Ubiquitin-related modifier 1 is a small ubiquitin-like protein that serves as a sulfur carrier. The site examined here was a hydrophobic patch on its beta sheet, bordered by acidic residues, glycine-containing loops and the C-terminal tail.

Target sequence: MAAPATVTVDVEFSGGLELLFGNVRRHRVTLPASKPDSEGAAKSTPDSASSPTANASSSPADVEFLIDYLARNLLKERVELFVENGSVRPGILVLINNTDWELEGEGEYVLQPNDEIVFISTLHGG

Starting design, a helical minibinder of 79 residues: SERVERALDQLLERNPKKLLAFLARQYNEIMRMGREAESEADLEEAEEAMKNLVIYAERLEARHPKIMAFLRRKLEEAQ

Co-folded model of the target and the binder:
């Protein structure tokens, strides 16, 4: 039985942060279930069959990957208020299934289907 | 939303110092934004951010009055 090619999670923004995302609080987000080592940069020809088959035993999609996806695909404005140094801007609370992400491994937490990821901040932190 | 409120309740129960640090950080940044405002739009943005922060604090205080009263005093000391 093959692993799914995608993972779907529920994302919610609050505290004012939702304004950066069109004033929509809740987003059901589907993204690739694996991230290659260089997915952020290098792939120009993703024709490869089955894809993430083995770039170093395929890294599973994690919260860091989700943050990058959100910033590239859903964020409407002012990216510096959401992302800093390749991760969520300091001062934003990140909660994974009602648990502070610091207890779950932060950006390295591997996404599970229907995870509930919450980002909370007023718009200005920094 | 109920999801956000439950998450904040768990944070308050498990790590109140982190919640205080979060609230203090937000408050301080908003006050700085107001002091550095160069336009009416900047000022309105600071005012809206403060309203959102107050709403969260008031809702938490309604659910956790003793702890939030203590945290509010600490927030005021941080300016």

All structures and outcomes were computed predictions, and none was tested by experiment. Each step was compared with the parent sequence, the best design up to that point.

## Step 1: Q10R/F22H

Binder Q10, in helix 1, lay against target N98, while F22, in helix 2, covered target L93 and I120. The double change was predicted to be strongly deleterious, and no reliable complex emerged. A polar histidine probably suited the two aliphatic side chains poorly, although the changes were not separated.

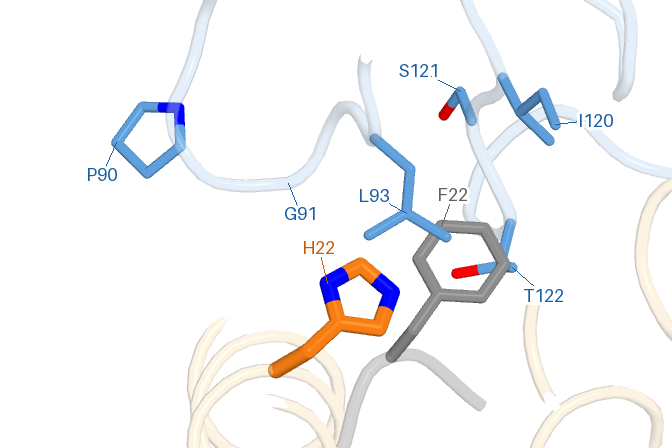
F22H near target L93 and I120, with the old side chain gray, the new one orange and target residues blue. These views use one predicted model apiece and draw its polar contacts as dashes; only those that persist from model to model count as bonds in the text.

## Step 2: V4W

Early in helix 1, binder V4 rested on target E12 and S14. The calculation disfavored tryptophan here and could not place the binder with confidence. The indole may have been too bulky for a helix lying close to the sheet.

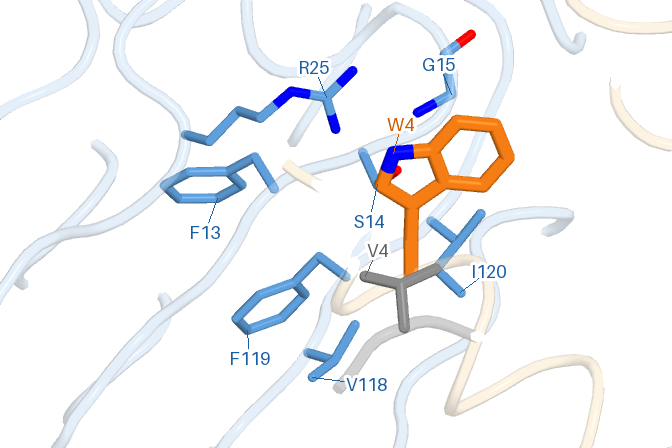
V4W, overlaid on the parent pose, near target S14, V118 and I120.

## Step 3: N15R/E48R

Neither binder N15, in the loop after helix 1, nor E48, in helix 3, touched the target consistently. The pair of changes was predicted to be beneficial, and both entered the parent sequence. R15 formed salt bridges with target D100 and E102 and leaned on L103, while binder A49 reached target L123. R48 still lacked a regular partner, so charge pairing at position 15 was the likelier explanation, though it was not isolated.

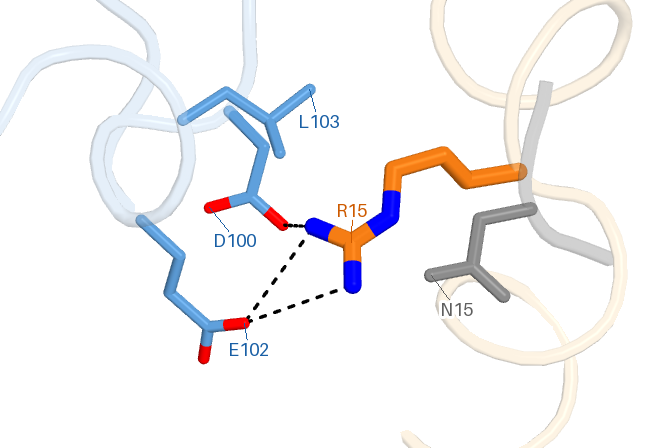
N15R beside target D100, E102 and L103.

## Step 4: V4F

Phenylalanine replaced the binder valine that met target E12 and S14. This change was heavily disfavored, leaving no dependable binding mode. Together with V4W, it suggested that the position lacked room for an aromatic ring.

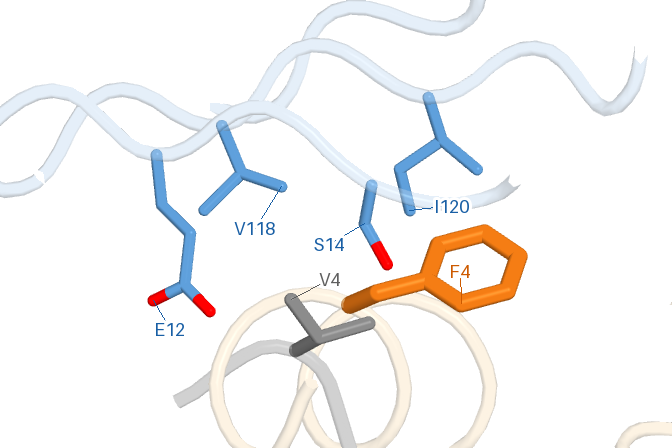
V4F, overlaid on the parent pose, near target E12, S14, V118 and I120.

## Step 5: Q26L

Binder Q26, in helix 2, made hydrogen bonds to target T122 and to the backbone of G91 and T122. Leucine was predicted to be highly deleterious, and the pose became uncertain. Its side chain is similar in size but cannot hydrogen-bond, so it probably left polar target groups without partners.

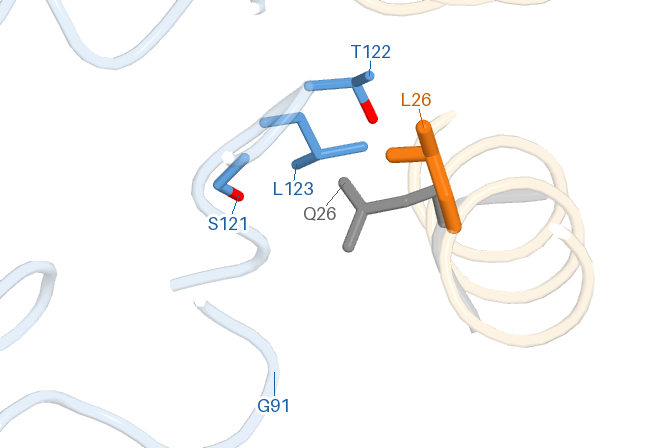
Q26L, overlaid on the parent pose, near target G91 and T122.

## Step 6: A7V/L11G

In helix 1, binder A7 sat against target L95 and N98, with a backbone hydrogen bond to the latter, and L11 touched target L93. The calculation strongly disfavored the combination and found no convincing complex. Valine could have crowded the interface, while glycine removed a hydrophobic side chain and tends to destabilize helices. Either might have been responsible.

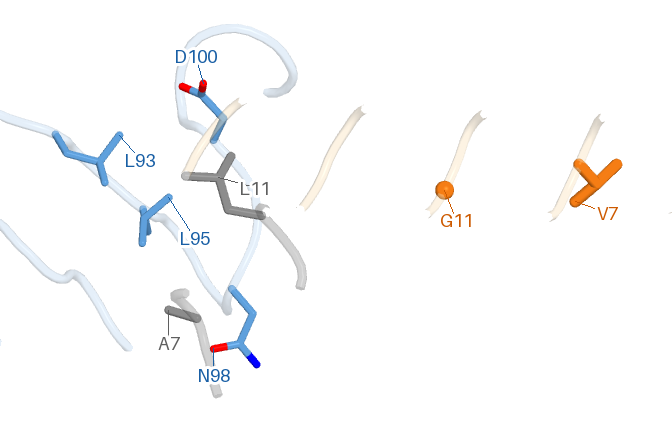
A7V/L11G, overlaid on the parent pose, near target L93, L95 and N98.

## Step 7: A7R

Binder A7, next to target L95 and N98, was now changed alone. Arginine was predicted to be severely deleterious, with no trustworthy pose. A long, charged side chain presumably could not fit where a methyl group had nestled against leucine.

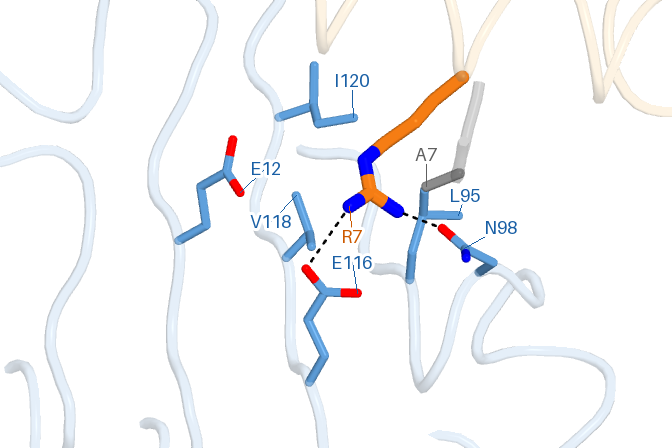
A7R among target L95, N98, E116 and V118.

## Step 8: R15Y/R25Q

Binder R15 paired with target D100 and E102 and touched L103, while R25, in helix 2, lay over target G91. Replacing both arginines was strongly disfavored, and the binder's placement was unresolved. Loss of the salt bridges was a plausible cause, but a contribution from R25Q could not be excluded.

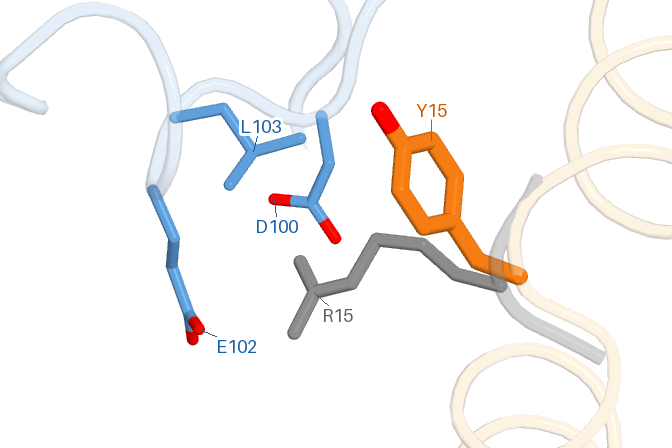
R15Y beside target D100, E102 and L103.

## Step 9: R15K

Lysine preserved the charge of binder R15, the partner of target D100, E102 and L103. The change was predicted to be deleterious. K15 kept the salt bridges and the contact with L103, although binder A49 parted from target L123. These contacts did not clearly explain the result, but arginine's longer reach and broader charged group may have fitted better.

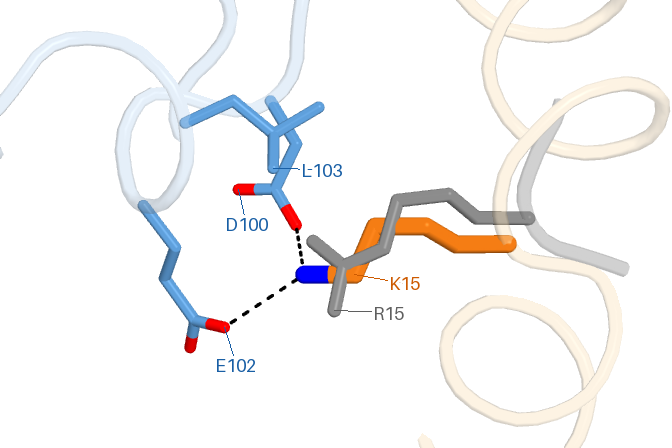
R15K beside target D100, E102 and L103.

## Step 10: R25Y

In the parent sequence, binder R25 touched only target G91. Tyrosine was favored by the calculation and was carried forward. Its ring spread across target P90, G91 and L123, while binder A49 lost its own contact with L123. A flat aromatic face probably matched this uncharged surface better than a flexible cation did.

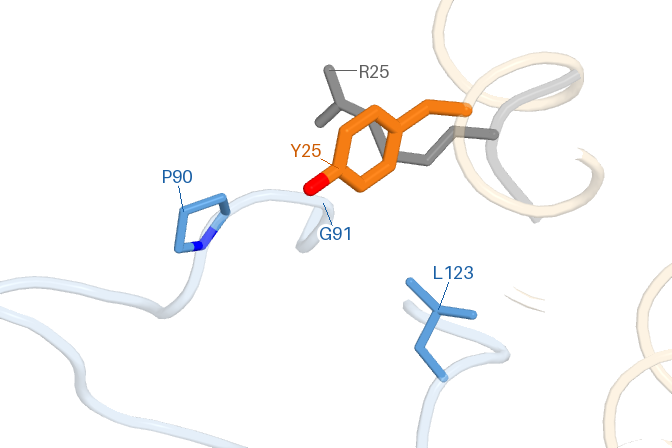
R25Y beside target P90, G91 and L123.

## Step 11: L11F

Binder L11 met target L93 in a leucine-to-leucine contact. Phenylalanine was predicted to be very deleterious and gave no well-defined complex. Because both residues are hydrophobic, the larger, more rigid shape was the likely difficulty.

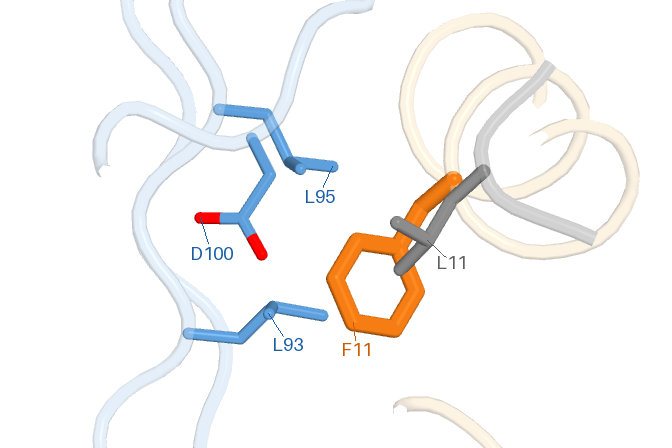
L11F, overlaid on the parent pose, near target L93, L95 and D100.

## Step 12: F22Y

This change added a hydroxyl to binder F22, the ring covering target L93 and I120. The calculation disfavored it sharply and yielded no reliable pose. As suspected for histidine, a polar group seemed costly to bury on this hydrophobic patch.

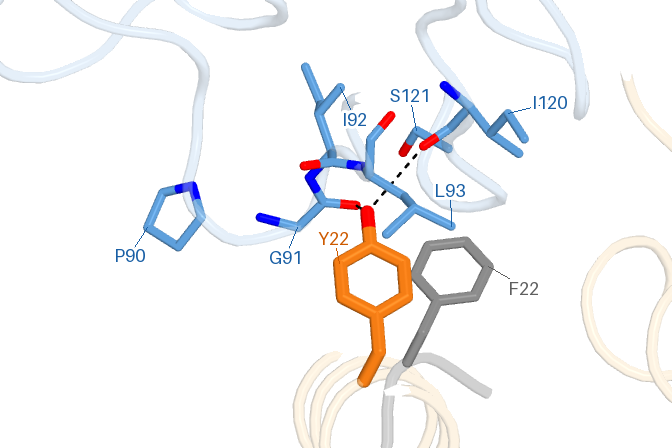
F22Y near target G91, L93 and I120.

## Step 13: Y56I

Binder Y56, in helix 3, lay against target S14, G15 and I120 and hydrogen-bonded to S14 and the G15 backbone. Isoleucine was predicted to be strongly beneficial and joined the parent sequence. I56 only grazed target G15, I120 and T122, while binder A49 gained a contact with T122. The sparser contacts at position 56 did not explain so large a gain. Removing the ring may have let helix 3 settle more comfortably against the target's tail.

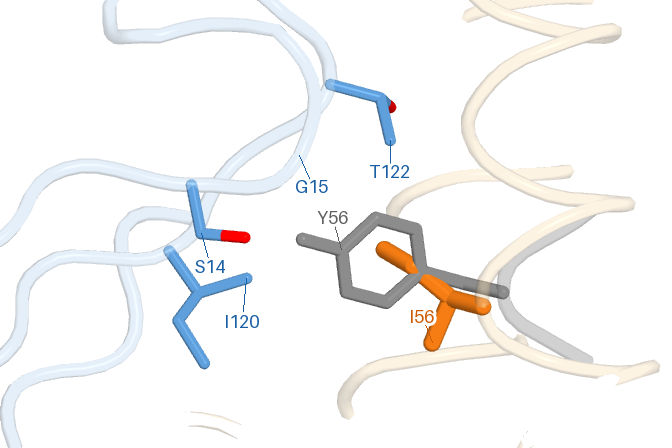
Y56I near target S14, G15, I120 and T122.

## Step 14: R14Q

At the end of helix 1, binder R14 hydrogen-bonded to target T99. Glutamine was predicted to be neutral, and the parent sequence kept arginine. Q14 merely brushed target N98 and T99, but binder Q10 gained hydrogen bonds to T99 and the N98 backbone, and binder L11 reached target D100. These gains may have offset the lost bond.

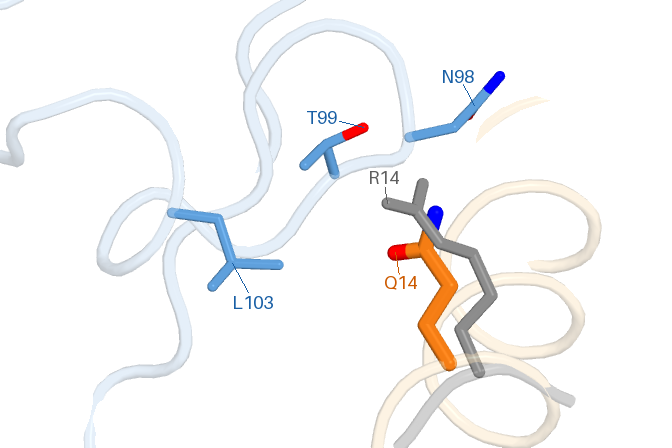
R14Q near target N98, T99 and L103.

## Step 15: L11F

Binder L11, still touching target L93, again became phenylalanine, now in a parent sequence carrying I56. The change was disfavored, though less severely than in step 11. This time a complex was resolved, with F11 contacting target L93, L95 and D100. The wider contact brought no predicted advantage, again suggesting that leucine's shape fitted better.

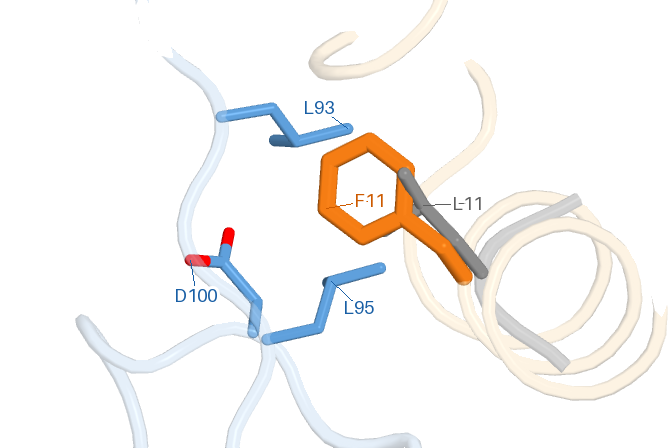
L11F beside target L93, L95 and D100.

## Step 16: A7V

Binder A7, which touched target L95 and N98, became valine without an accompanying change. The predicted effect was strongly deleterious. V7 met target L95 and I120 but lost N98, including the backbone hydrogen bond. Despite new contacts elsewhere, binder S1 and V4 let go of target E12, and binder R6 lost its salt bridge to target E116. Even modest added bulk appeared to displace helix 1, consistent with steps 6 and 7.

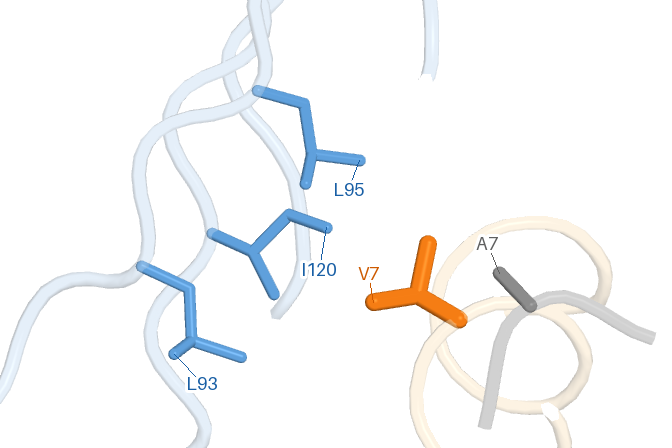
A7V, with the parent binder overlaid on the new pose, near target L93, L95 and I120.

## Step 17: F22Y/Q26S

Binder F22 covered target L93 and I120, while Q26 hydrogen-bonded to target G91 and T122 and touched L123. The calculation disfavored the pair by a wide margin. Y22 left I120, lying against target G91, L93 and T122 and bonding to the T122 backbone. S26 kept a bond to T122 but lost glutamine's backbone bonds, and binder A7, Y25 and A49 each shed a contact. Both the shifted ring and serine's short reach could have contributed.

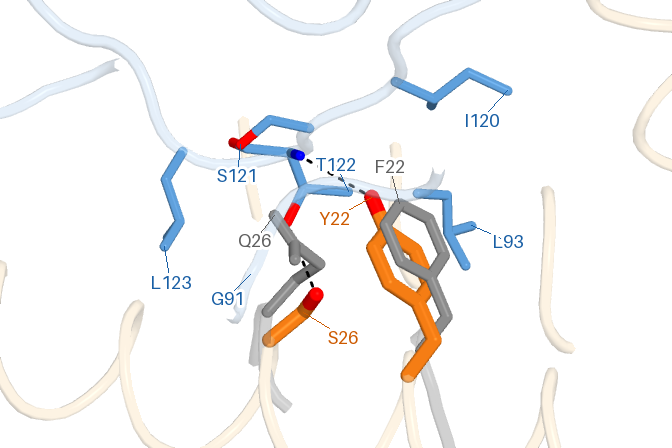
F22Y/Q26S near target G91, L93, I120 and T122.

## Step 18: R14Q/F22Y

Binder R14 bonded to target T99, and F22 rested on target L93 and I120. Together, the changes were predicted to be highly deleterious. Q14 made only glancing contacts, while Y22 stayed on L93 but exchanged its packing against I120 for a hydrogen bond to that residue's backbone. Since R14Q alone had been neutral, F22Y was the probable cause, its new bond apparently a poor substitute for hydrophobic contact.

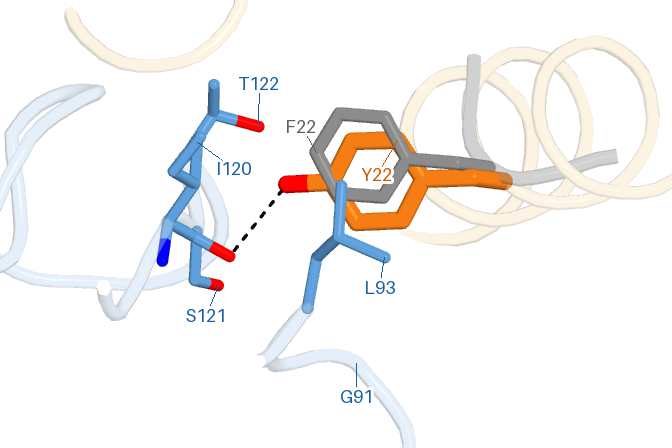
F22Y near target L93, I120 and T122.

## The resulting design and its interface

The best design carried N15R/R25Y/E48R/Y56I. It was strongly favored over the starting design, and its interface was predicted with confidence.

Final sequence: SERVERALDQLLERRPKKLLAFLAYQYNEIMRMGREAESEADLEEAERAMKNLVIIAERLEARHPKIMAFLRRKLEEAQ

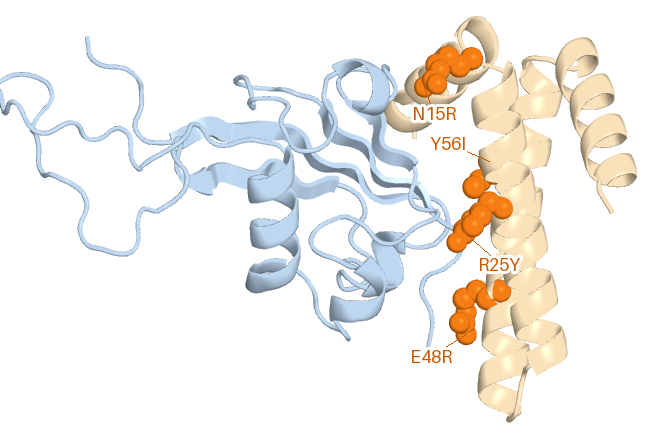
The final complex, with the target pale blue, the binder pale orange and the side chains of N15R/R25Y/E48R/Y56I as orange spheres.

At the center of the site, the predictions favored closely fitted nonpolar side chains on the binder: valine at 4, alanine at 7 against target L95, leucine at 11 against target L93, and phenylalanine at 22 over target L93 and I120. Around this core, they favored glutamine at 26 to reach the backbone of target G91 and T122, and arginine at 15, which joined binder K18 opposite target D100 and E102. Tyrosine was preferred at 25, across target P90, G91 and L123, and the smaller, aliphatic isoleucine at 56.

By the same predictions, the changes to avoid in the binder were added bulk at 4, 7 or 11, a polar ring at 22, loss of the amide at 26, and replacement of arginine at 15, even by lysine.